Engineer: The site on the YcgL domain-containing protein Maqu_1609, from Marinobacter nauticus, mixes hydrophobic side chains with acidic and basic ones. How does an antibody Fv cover the greasy parts while satisfying both kinds of charge?

The target is: MTEREFVSVFRSSKKGDTYLFVRRGQKWDDLPEALRGIFGSPIHSMDLLLTPDKKLARTTGKEVLAAIEEKDFFLQMPEEQDTYIVDFKRKIEQHRK

The starting Fv is: VH: EVQLVQSGAEVKKPGASVKVSCKASGYNIIYHVTHWVRQAPGQGLEWIGYIAPILDETTYARKFQGRVTMTADTSTSTVYMELSSLRSEDTAVYYCARNGDDGKFYFAYWGQGTLVTVSS VL: DVQVTQSPSSLSASVGDRVTITCRSSQSALNYDGNNDLSWYLHKPGKAPQLLIYEASNRESGVPDRFSGSGSGTDFTLTISSLQPEDFATYYCQQDYDSIITFGQGTKVEIK

Backbone model:
Amino acid sequence: MTEREFVSVFRSSKKGDTYLFVRRGQKWDDLPEALRGIFGSPIHSMDLLLTPDKKLARTTGKEVLAAIEEKDFFLQMPEEQDTYIVDFKRKIEQHRK
Amino acid sequence: EVQLVQSGAEVKKPGASVKVSCKASGYNIIYHVTHWVRQAPGQGLEWIGYIAPILDETTYARKFQGRVTMTADTSTSTVYMELSSLRSEDTAVYYCARNGDDGKFYFAYWGQGTLVTVSS
Amino acid sequence: DVQVTQSPSSLSASVGDRVTITCRSSQSALNYDGNNDLSWYLHKPGKAPQLLIYEASNRESGVPDRFSGSGSGTDFTLTISSLQPEDFATYYCQQDYDSIITFGQGTKVEIK
Repeated sequence: MTEREFVSVFRSSKKGDTYLFVRRGQKWDDLPEALRGIFGSPIHSMDLLLTPDKKLARTTGKEVLAAIEEKDFFLQMPEEQDTYIVDFKRKIEQHRK
Repeated sequence: EVQLVQSGAEVKKPGASVKVSCKASGYNIIYHVTHWVRQAPGQGLEWIGYIAPILDETTYARKFQGRVTMTADTSTSTVYMELSSLRSEDTAVYYCARNGDDGKFYFAYWGQGTLVTVSS
Repeated sequence: DVQVTQSPSSLSASVGDRVTITCRSSQSALNYDGNNDLSWYLHKPGKAPQLLIYEASNRESGVPDRFSGSGSGTDFTLTISSLQPEDFATYYCQQDYDSIITFGQGTKVEIK
């Protein structure tokens, strides 16, 4: 198990609130085609030394390092957002006549 | 050589479901996005959605949400599209398609098509 | 939802004619890397669609030089410089916007 890794974090140019964690120096063209197509052009955000115990905003260092070990990347998609719920609630309120 | 070979034609009654298969060769389906597109008689091309197995991700066009499910079996290199609650307007040729080698969403590779007929 | 409209819906032309087909989208196809996520296809009855042009202007391998694409942003054009008998087909533009695919309604090209 990897104890620590230098990790680069990128933001998606295509999908809002979407981030990619890879080993520092990971070549873009070596990543899966499906990832490259959905993520779009990567926008560098930061580099960090990541350990398994590190707590991140929506994940842990353990999860990120495990994914990088398994498939060379960790993709953090946006949380299923509340817009659907808000629109649904508005439609229900409109039918309360 | 990249090839996509689909299952044979289907005849279904309204209200039934259909599951079309798309067997891929020449690449590993886990690393690529597979799309489904259909064409009803006298109509244009209509995108249904995609599956991206490495990302554990499916996305469906709004018109099909709730009625379509896409799955992949990497051990047999096969992608499936299941459409439920069939209506006569679902009569169409269904295609699987794959992105070009750069990962961008344009369809360089196509299956031969599967005719699904929905009739009483 | 993205709306993609082609013009004309159909046309008749003679062998050797220059044919232009336009595609207009409600959302810009220009992406962060400076490329446009718009492609063109040829579709004949009984066959799978065939990719002609990707990223607005790049000709797919094996596609004859008479096919060319141009445009950027919301307005795009497919040009066939000298129509051949094998070019009668329906042509579609297609946009990728935020991983959602939209096809134009199609343009049928009939050979006189």

Analyst: All structures and binding effects here are computed predictions, not measurements. Numbering is sequential along each chain; binder residues carry VH or VL, and the rest are the target's.

At the start, CDR-H1 lies against Pro32, Glu33 and Ala34. CDR-H2 covers Leu35, Ile38, Phe73 and Leu75, with CDR-H3 also touching Ile38. CDR-L1 rests on Ser13, Ser41 and Ile43, while CDR-L3 pairs with Lys14 and Lys15. Each variant is built on and compared with the best design so far, the baseline.

Engineer: What does VH Tyr31Arg do in CDR-H1?

Analyst: It is expected to be a stronger binder and becomes the baseline. The tyrosine rests against Pro32 and makes backbone hydrogen bonds with Glu33 and Ala34. Arginine keeps these, adding a salt bridge to Glu33 and a hydrogen bond to the Asp30 backbone. A long, positive side chain seems to suit this acidic stretch.

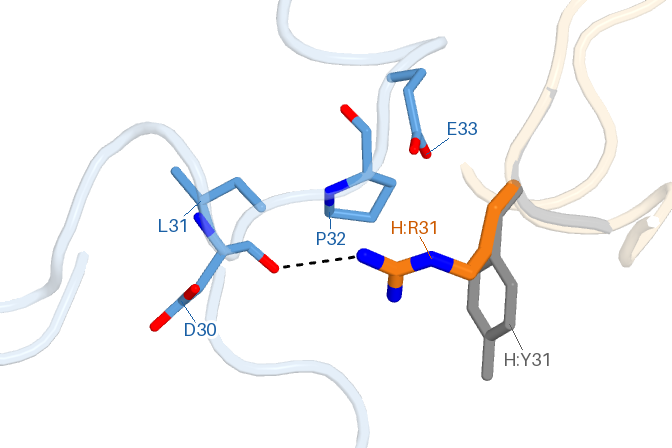
VH Tyr31Arg beside Asp30, Pro32 and Glu33, with the old side chain gray, the new one orange and target residues blue. These views use one predicted model apiece and draw its polar contacts as dashes; the description keeps to bonds found in a majority of the models.

Engineer: What about VH Glu57Leu + VL Asp33Asn?

Analyst: The predicted effect is positive, and both mutations carry forward. In CDR-H2, VH Glu57 only grazes Met77, whereas leucine settles against hydrophobic Ile38. In CDR-L1, VL Asn33 turns a marginal contact with Ser41 into a hydrogen bond. This variant alone cannot assign the credit.

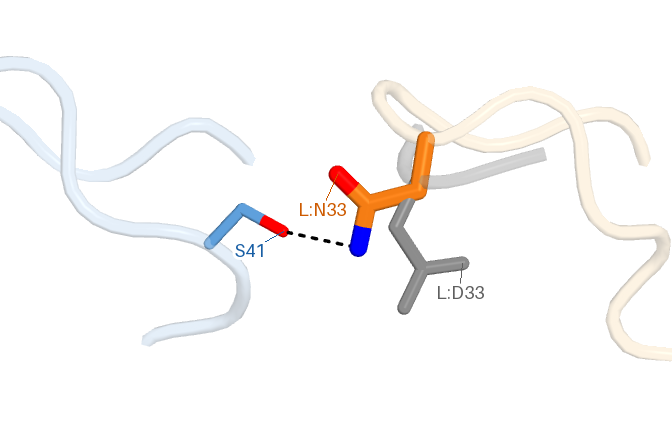
VL Asp33Asn beside target Ser41.

Engineer: And VH Arg31Trp + VH Val33Tyr?

Analyst: This is expected to be a much weaker binder, so the baseline stays. There is no reliable pose from which to read new contacts. Losing the arginine's polar bonds could hurt, as could forcing a ring into the place where VH Val33 meets Ala34.

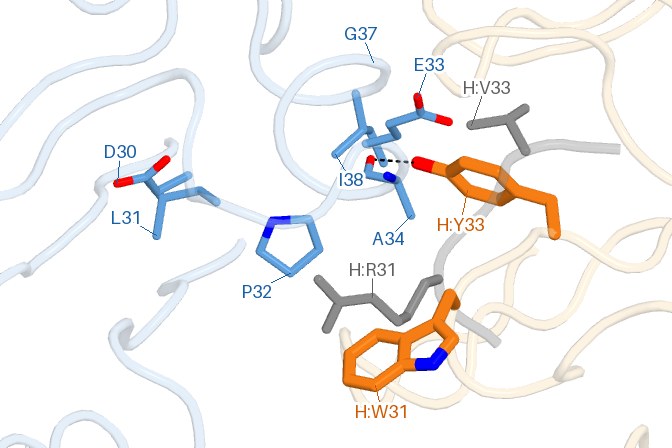
VH Arg31Trp + VH Val33Tyr with target Asp30 through Ala34, Gly37 and Ile38.

Engineer: How does VH Arg31Tyr fare on this baseline?

Analyst: The predicted effect is strongly negative, and arginine stays. Tyrosine retains the Pro32 contact and the backbone bond to Ala34, but loses the bond to Asp30 and both links to Glu33. VH His32 gains a hydrogen bond to Glu33, apparently a poor substitute for the charge pair.

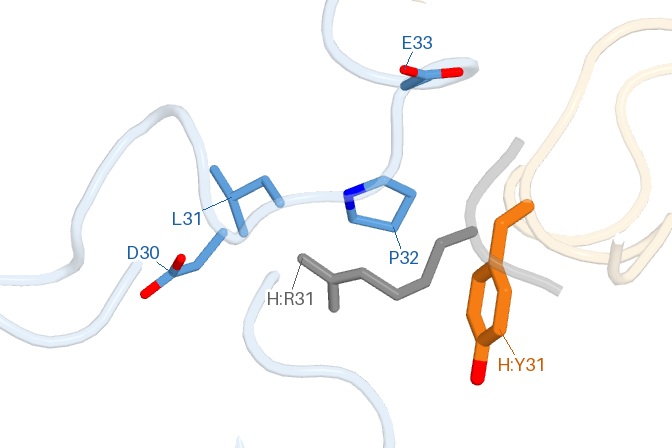
VH Arg31Tyr with target Asp30, Leu31, Pro32 and Glu33.

Engineer: What happens with VL Tyr32Phe in CDR-L1?

Analyst: A weaker binder is expected, so the mutation is dropped. Both rings lie against Ser13 and Ile43, and the contacts do not explain why removing the hydroxyl matters.

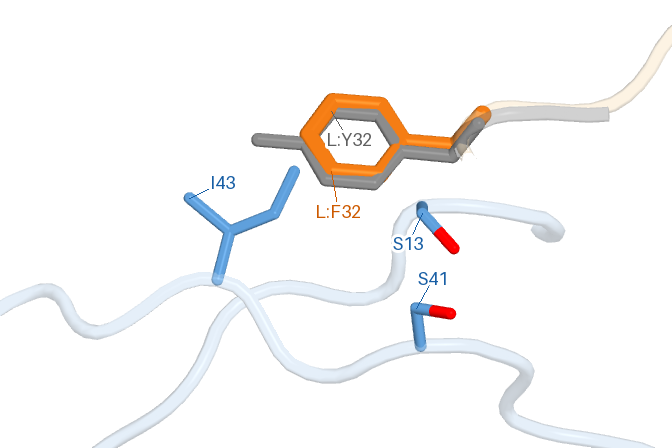
VL Tyr32Phe among target Ser13, Ser41 and Ile43.

Engineer: And VH Gly103Asn in CDR-H3?

Analyst: Its predicted effect is negative, and glycine remains. Glycine just brushes Glu33 and Gly37, while asparagine presses against Glu33. VH Asp56 gains a salt bridge to Lys71, but VH Ile54 loses Phe73, VH Leu55 loses Ile38, and VL Ser99 loses its bond to Lys14. The added side chain may shift the Fv on the hydrophobic patch.

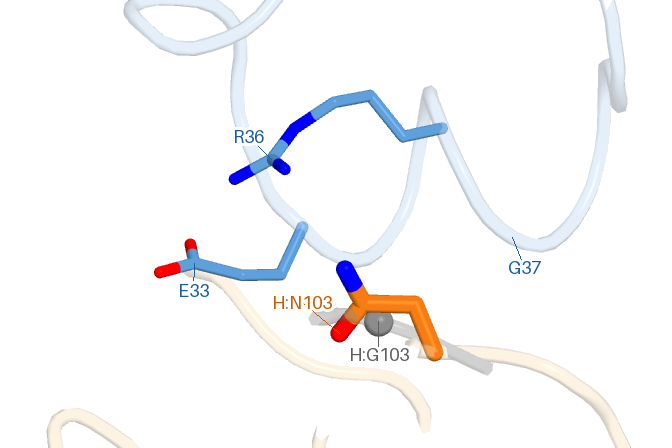
VH Gly103Asn near target Glu33, Arg36 and Gly37.

Engineer: What comes of VH Arg31Tyr + VL Asn33Asp?

Analyst: The pair is expected to give a much weaker binder and is set aside. Tyrosine again gives up the Glu33 salt bridge and the Asp30 hydrogen bond, and aspartate gives up the bond to Ser41. Since VH Arg31Tyr alone has a large predicted cost, it could account for this result.

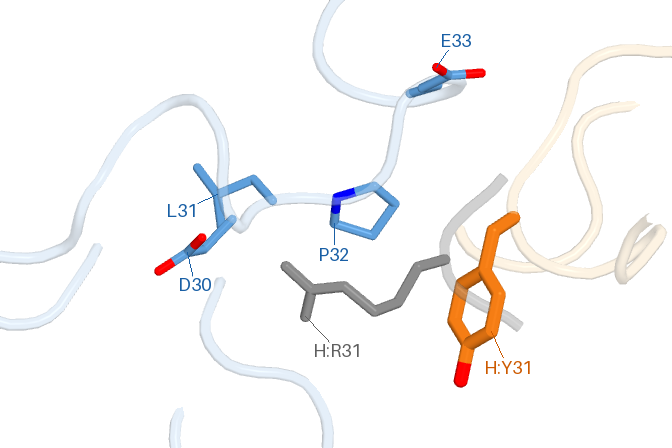
VH Arg31Tyr against target Asp30 through Glu33.

Engineer: And VL Asn33Asp by itself?

Analyst: The predicted effect is slightly positive, making this the new baseline. The Ser41 hydrogen bond fades to a glancing contact, so the contacts do not explain the gain. The result does suggest that VH Glu57Leu supplies the benefit in its earlier pairing with VL Asp33Asn.

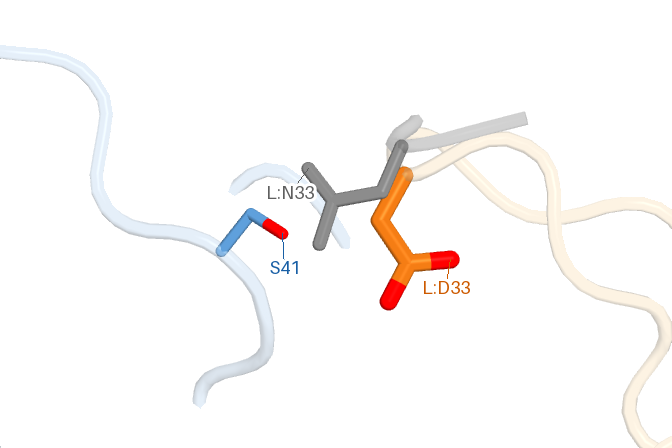
VL Asn33Asp next to target Ser41.

Engineer: How about VH His32Arg + VL Asp98Trp?

Analyst: A much weaker binder is expected, and neither mutation is kept. VH Arg32 touches Glu33 as histidine does and adds a salt bridge to it. In CDR-L3, tryptophan trades the Lys15 salt bridge for packing against Lys14 and Lys15, while VL Ser99 loses its bond to Lys14. Depriving the lysines of polar partners is a plausible cause, though neither mutation is isolated.

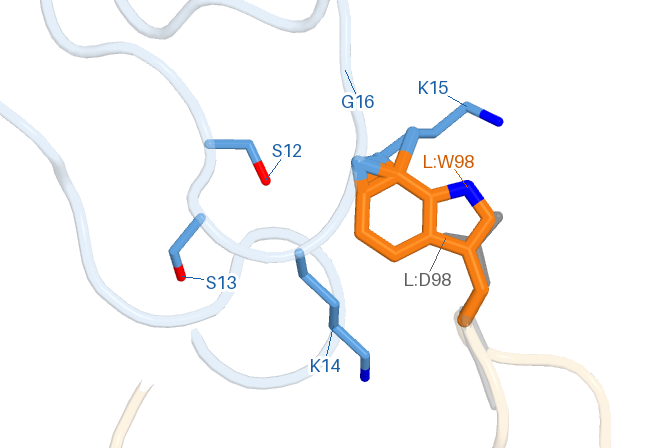
VL Asp98Trp near target Ser12 through Gly16, with the old binder laid onto the new pose.

Engineer: What does VH Phe105Asp do in CDR-H3?

Analyst: It has a negative predicted effect, so phenylalanine stays. The ring covers Gly37 and Ile38, whereas aspartate forms a salt bridge with Lys14. VH Ile54 also loses its backbone hydrogen bond to Lys71. The new charge pair, even with added contacts near the target's C-terminus, seems not to repay the lost packing.

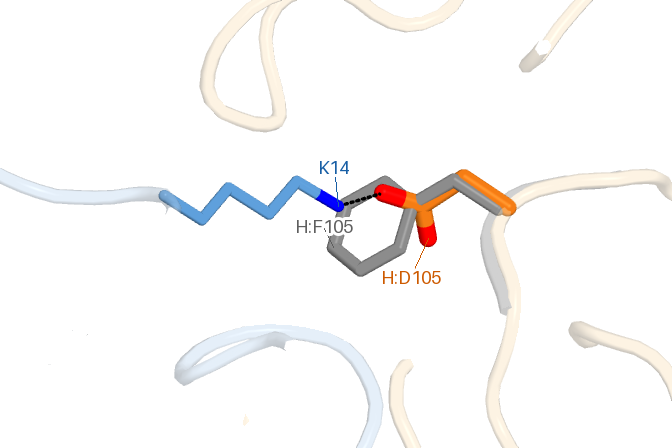
VH Phe105Asp and target Lys14, with the old binder superimposed on the new pose.

Engineer: And VH Asp101Tyr, in the same loop?

Analyst: The predicted effect is probably negative, and the baseline holds. Aspartate only skims Glu33 and Arg36, and tyrosine finds no lasting contact. VH Asp102 gains a salt bridge to Arg36 but sits near like-charged Asp29, while VH Arg31 loses its salt bridge and backbone bond to Glu33. Any cost may therefore be indirect.

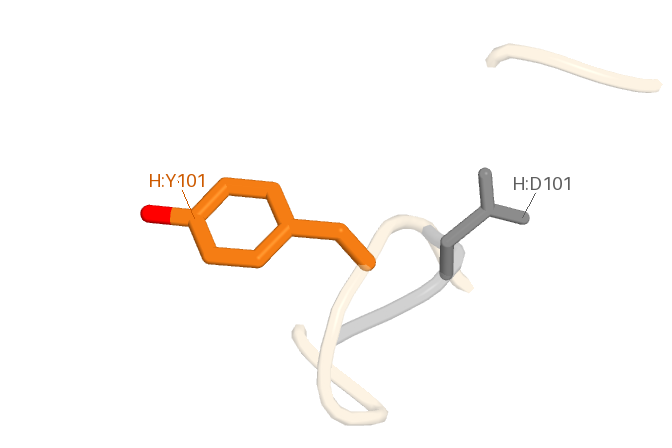
VH Asp101Tyr, with the old binder laid onto the new pose and no target residue close enough to draw.

Engineer: What about VH Arg31Trp + VH His32Asn?

Analyst: This variant is expected to be a weaker binder and is not retained. Tryptophan lies against Leu31 and Pro32 and keeps the backbone bonds to Glu33 and Ala34. It lacks arginine's salt bridge and its hydrogen bonds to the Asp30 and Leu31 backbone. Asparagine touches Glu33 as histidine does, which points toward the missing arginine without proving it responsible.

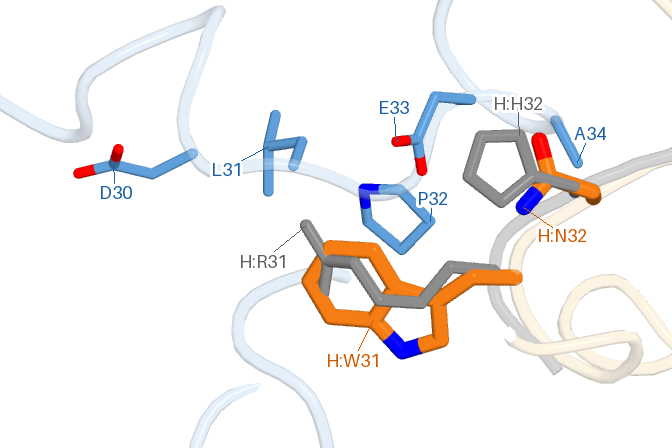
VH Arg31Trp + VH His32Asn along target Asp30 through Ala34.

Engineer: How does VL Ser99Asn fare in CDR-L3?

Analyst: The predicted effect is negative, so serine stays. Asparagine preserves the hydrogen bond to Lys14, leans on Lys14 and Ile38, and bonds to the Ile38 backbone. Elsewhere, VH Ile54 loses Phe73, VH Phe105 loses Gly37, and VL Tyr32 loses Ser41. Local gains may come at the expense of the overall fit.

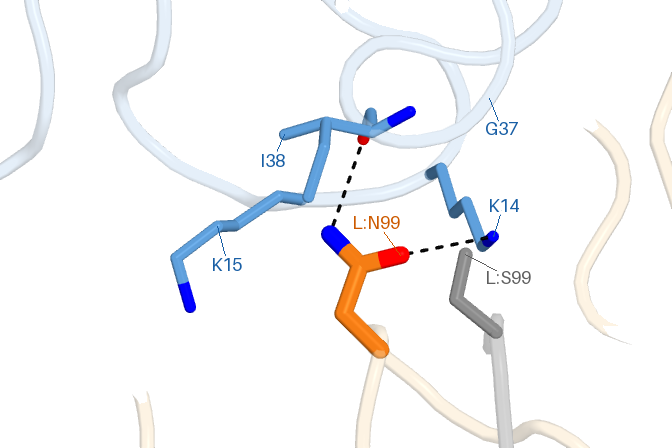
VL Ser99Asn with target Lys14, Lys15, Gly37 and Ile38.

Engineer: And VH Arg31Tyr + VL Ser99Gln?

Analyst: That is expected to be a far weaker binder, and the baseline is unchanged. The modelled pose is too uncertain to say what becomes of the bonds to Glu33 and Lys14. The outcome matches the other variants carrying VH Arg31Tyr, leaving glutamine's share unknown.

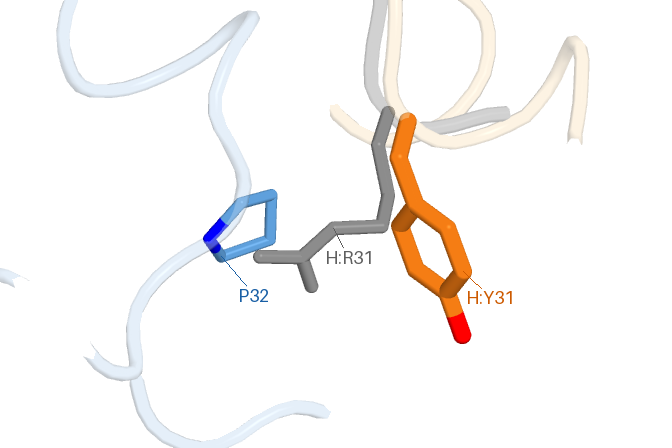
VH Arg31Tyr near target Pro32, with the old binder overlaid on the new pose.

Engineer: What does VL Ser99Glu do?

Analyst: Its predicted effect is negative, and it is dropped. Serine's hydrogen bond gives way to salt bridges with Lys14, Lys15, Lys89 and Arg90. However, VH Arg31 loses its Glu33 salt bridge, VH Tyr50 loses Ile38, and VH Leu55 loses Leu75. As with asparagine, a larger side chain here appears to unsettle the VH contacts.

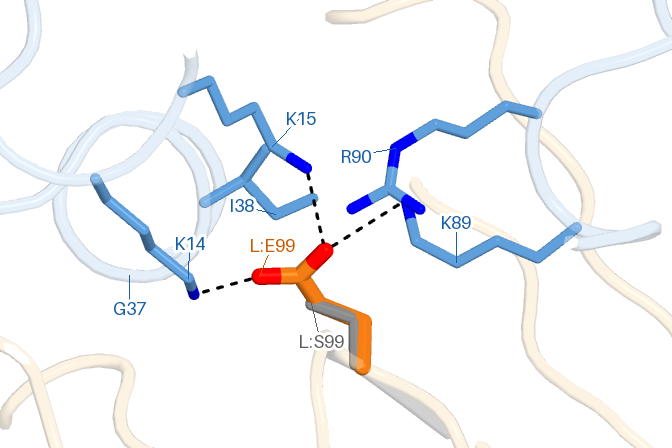
VL Ser99Glu among target Lys14, Lys15, Lys89 and Arg90, with the old binder laid onto the new pose.

Engineer: How about VH His32Tyr?

Analyst: The predicted effect is about neutral, so histidine stays. Tyrosine keeps the packing against Glu33 and adds a hydrogen bond to it. An exposed hydrogen bond competes with water, which may be why this one adds little.

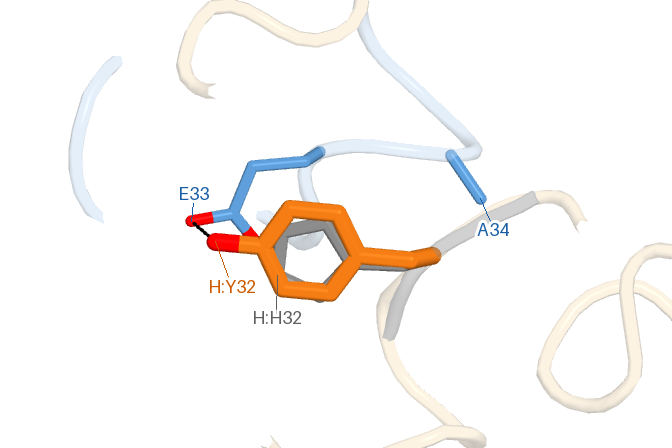
VH His32Tyr beside target Glu33 and Ala34.

Engineer: And VL Ile100Lys in CDR-L3?

Analyst: Predicted binding is essentially unchanged, and the mutation is not adopted. Neither side chain holds a steady contact with the target. Elsewhere, VH Leu57 meets Ile38 and VH Asp102 gains a backbone hydrogen bond to Arg36, while VH Phe105 loses Gly37.

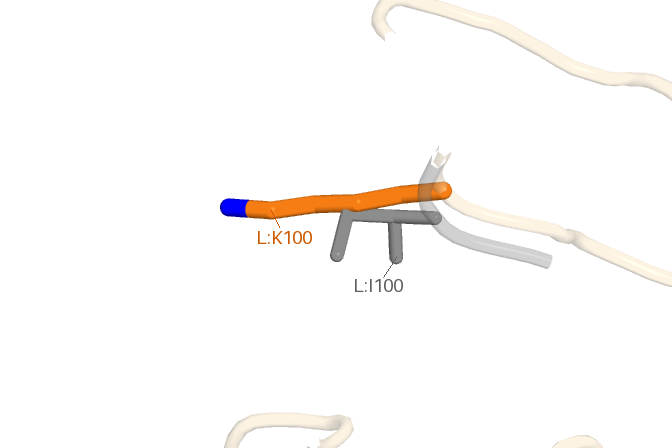
VL Ile100Lys, with no target residue near enough to draw.

Engineer: Which design is best overall?

Analyst: The one carrying VH Tyr31Arg + VH Glu57Leu. It is expected to be a much stronger binder than the start, and its interface is modelled with confidence.

Its sequence is: VH: EVQLVQSGAEVKKPGASVKVSCKASGYNIIRHVTHWVRQAPGQGLEWIGYIAPILDLTTYARKFQGRVTMTADTSTSTVYMELSSLRSEDTAVYYCARNGDDGKFYFAYWGQGTLVTVSS VL: DVQVTQSPSSLSASVGDRVTITCRSSQSALNYDGNNDLSWYLHKPGKAPQLLIYEASNRESGVPDRFSGSGSGTDFTLTISSLQPEDFATYYCQQDYDSIITFGQGTKVEIK

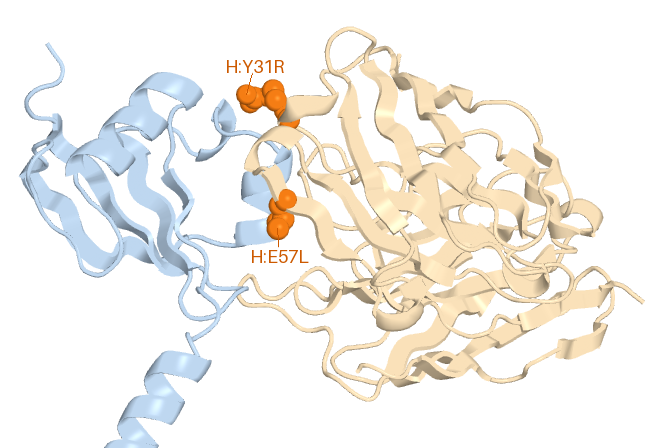
The whole final complex, with the target pale blue, the binder pale orange and the side chains from VH Tyr31Arg + VH Glu57Leu as orange spheres.

Engineer: So what does this target want from a binder?

Analyst: Most clearly, the predictions favor arginine at VH position 31, pairing with Glu33 and bonding to the neighboring backbone. Every variant that replaces it with an aromatic residue is expected to be a weaker binder.

They also favor a hydrophobic center, with VH Tyr50, VH Ile54, VH Leu55 and VH Phe105 covering the patch around Ile38 and Phe73. Leucine appears preferable to glutamate at VH position 57, although its Ile38 contact comes and goes and is not a steady part of the final interface. On the other chain, they favor keeping VL Tyr32, the acidic VL Asp96 and VL Asp98 opposite Lys14 and Lys15, and the small VL Ser99.

The predictions argue against putting aspartate in place of VH Phe105 and against enlarging VH Gly103 or VL Ser99, where new local contacts come with the loss of established ones.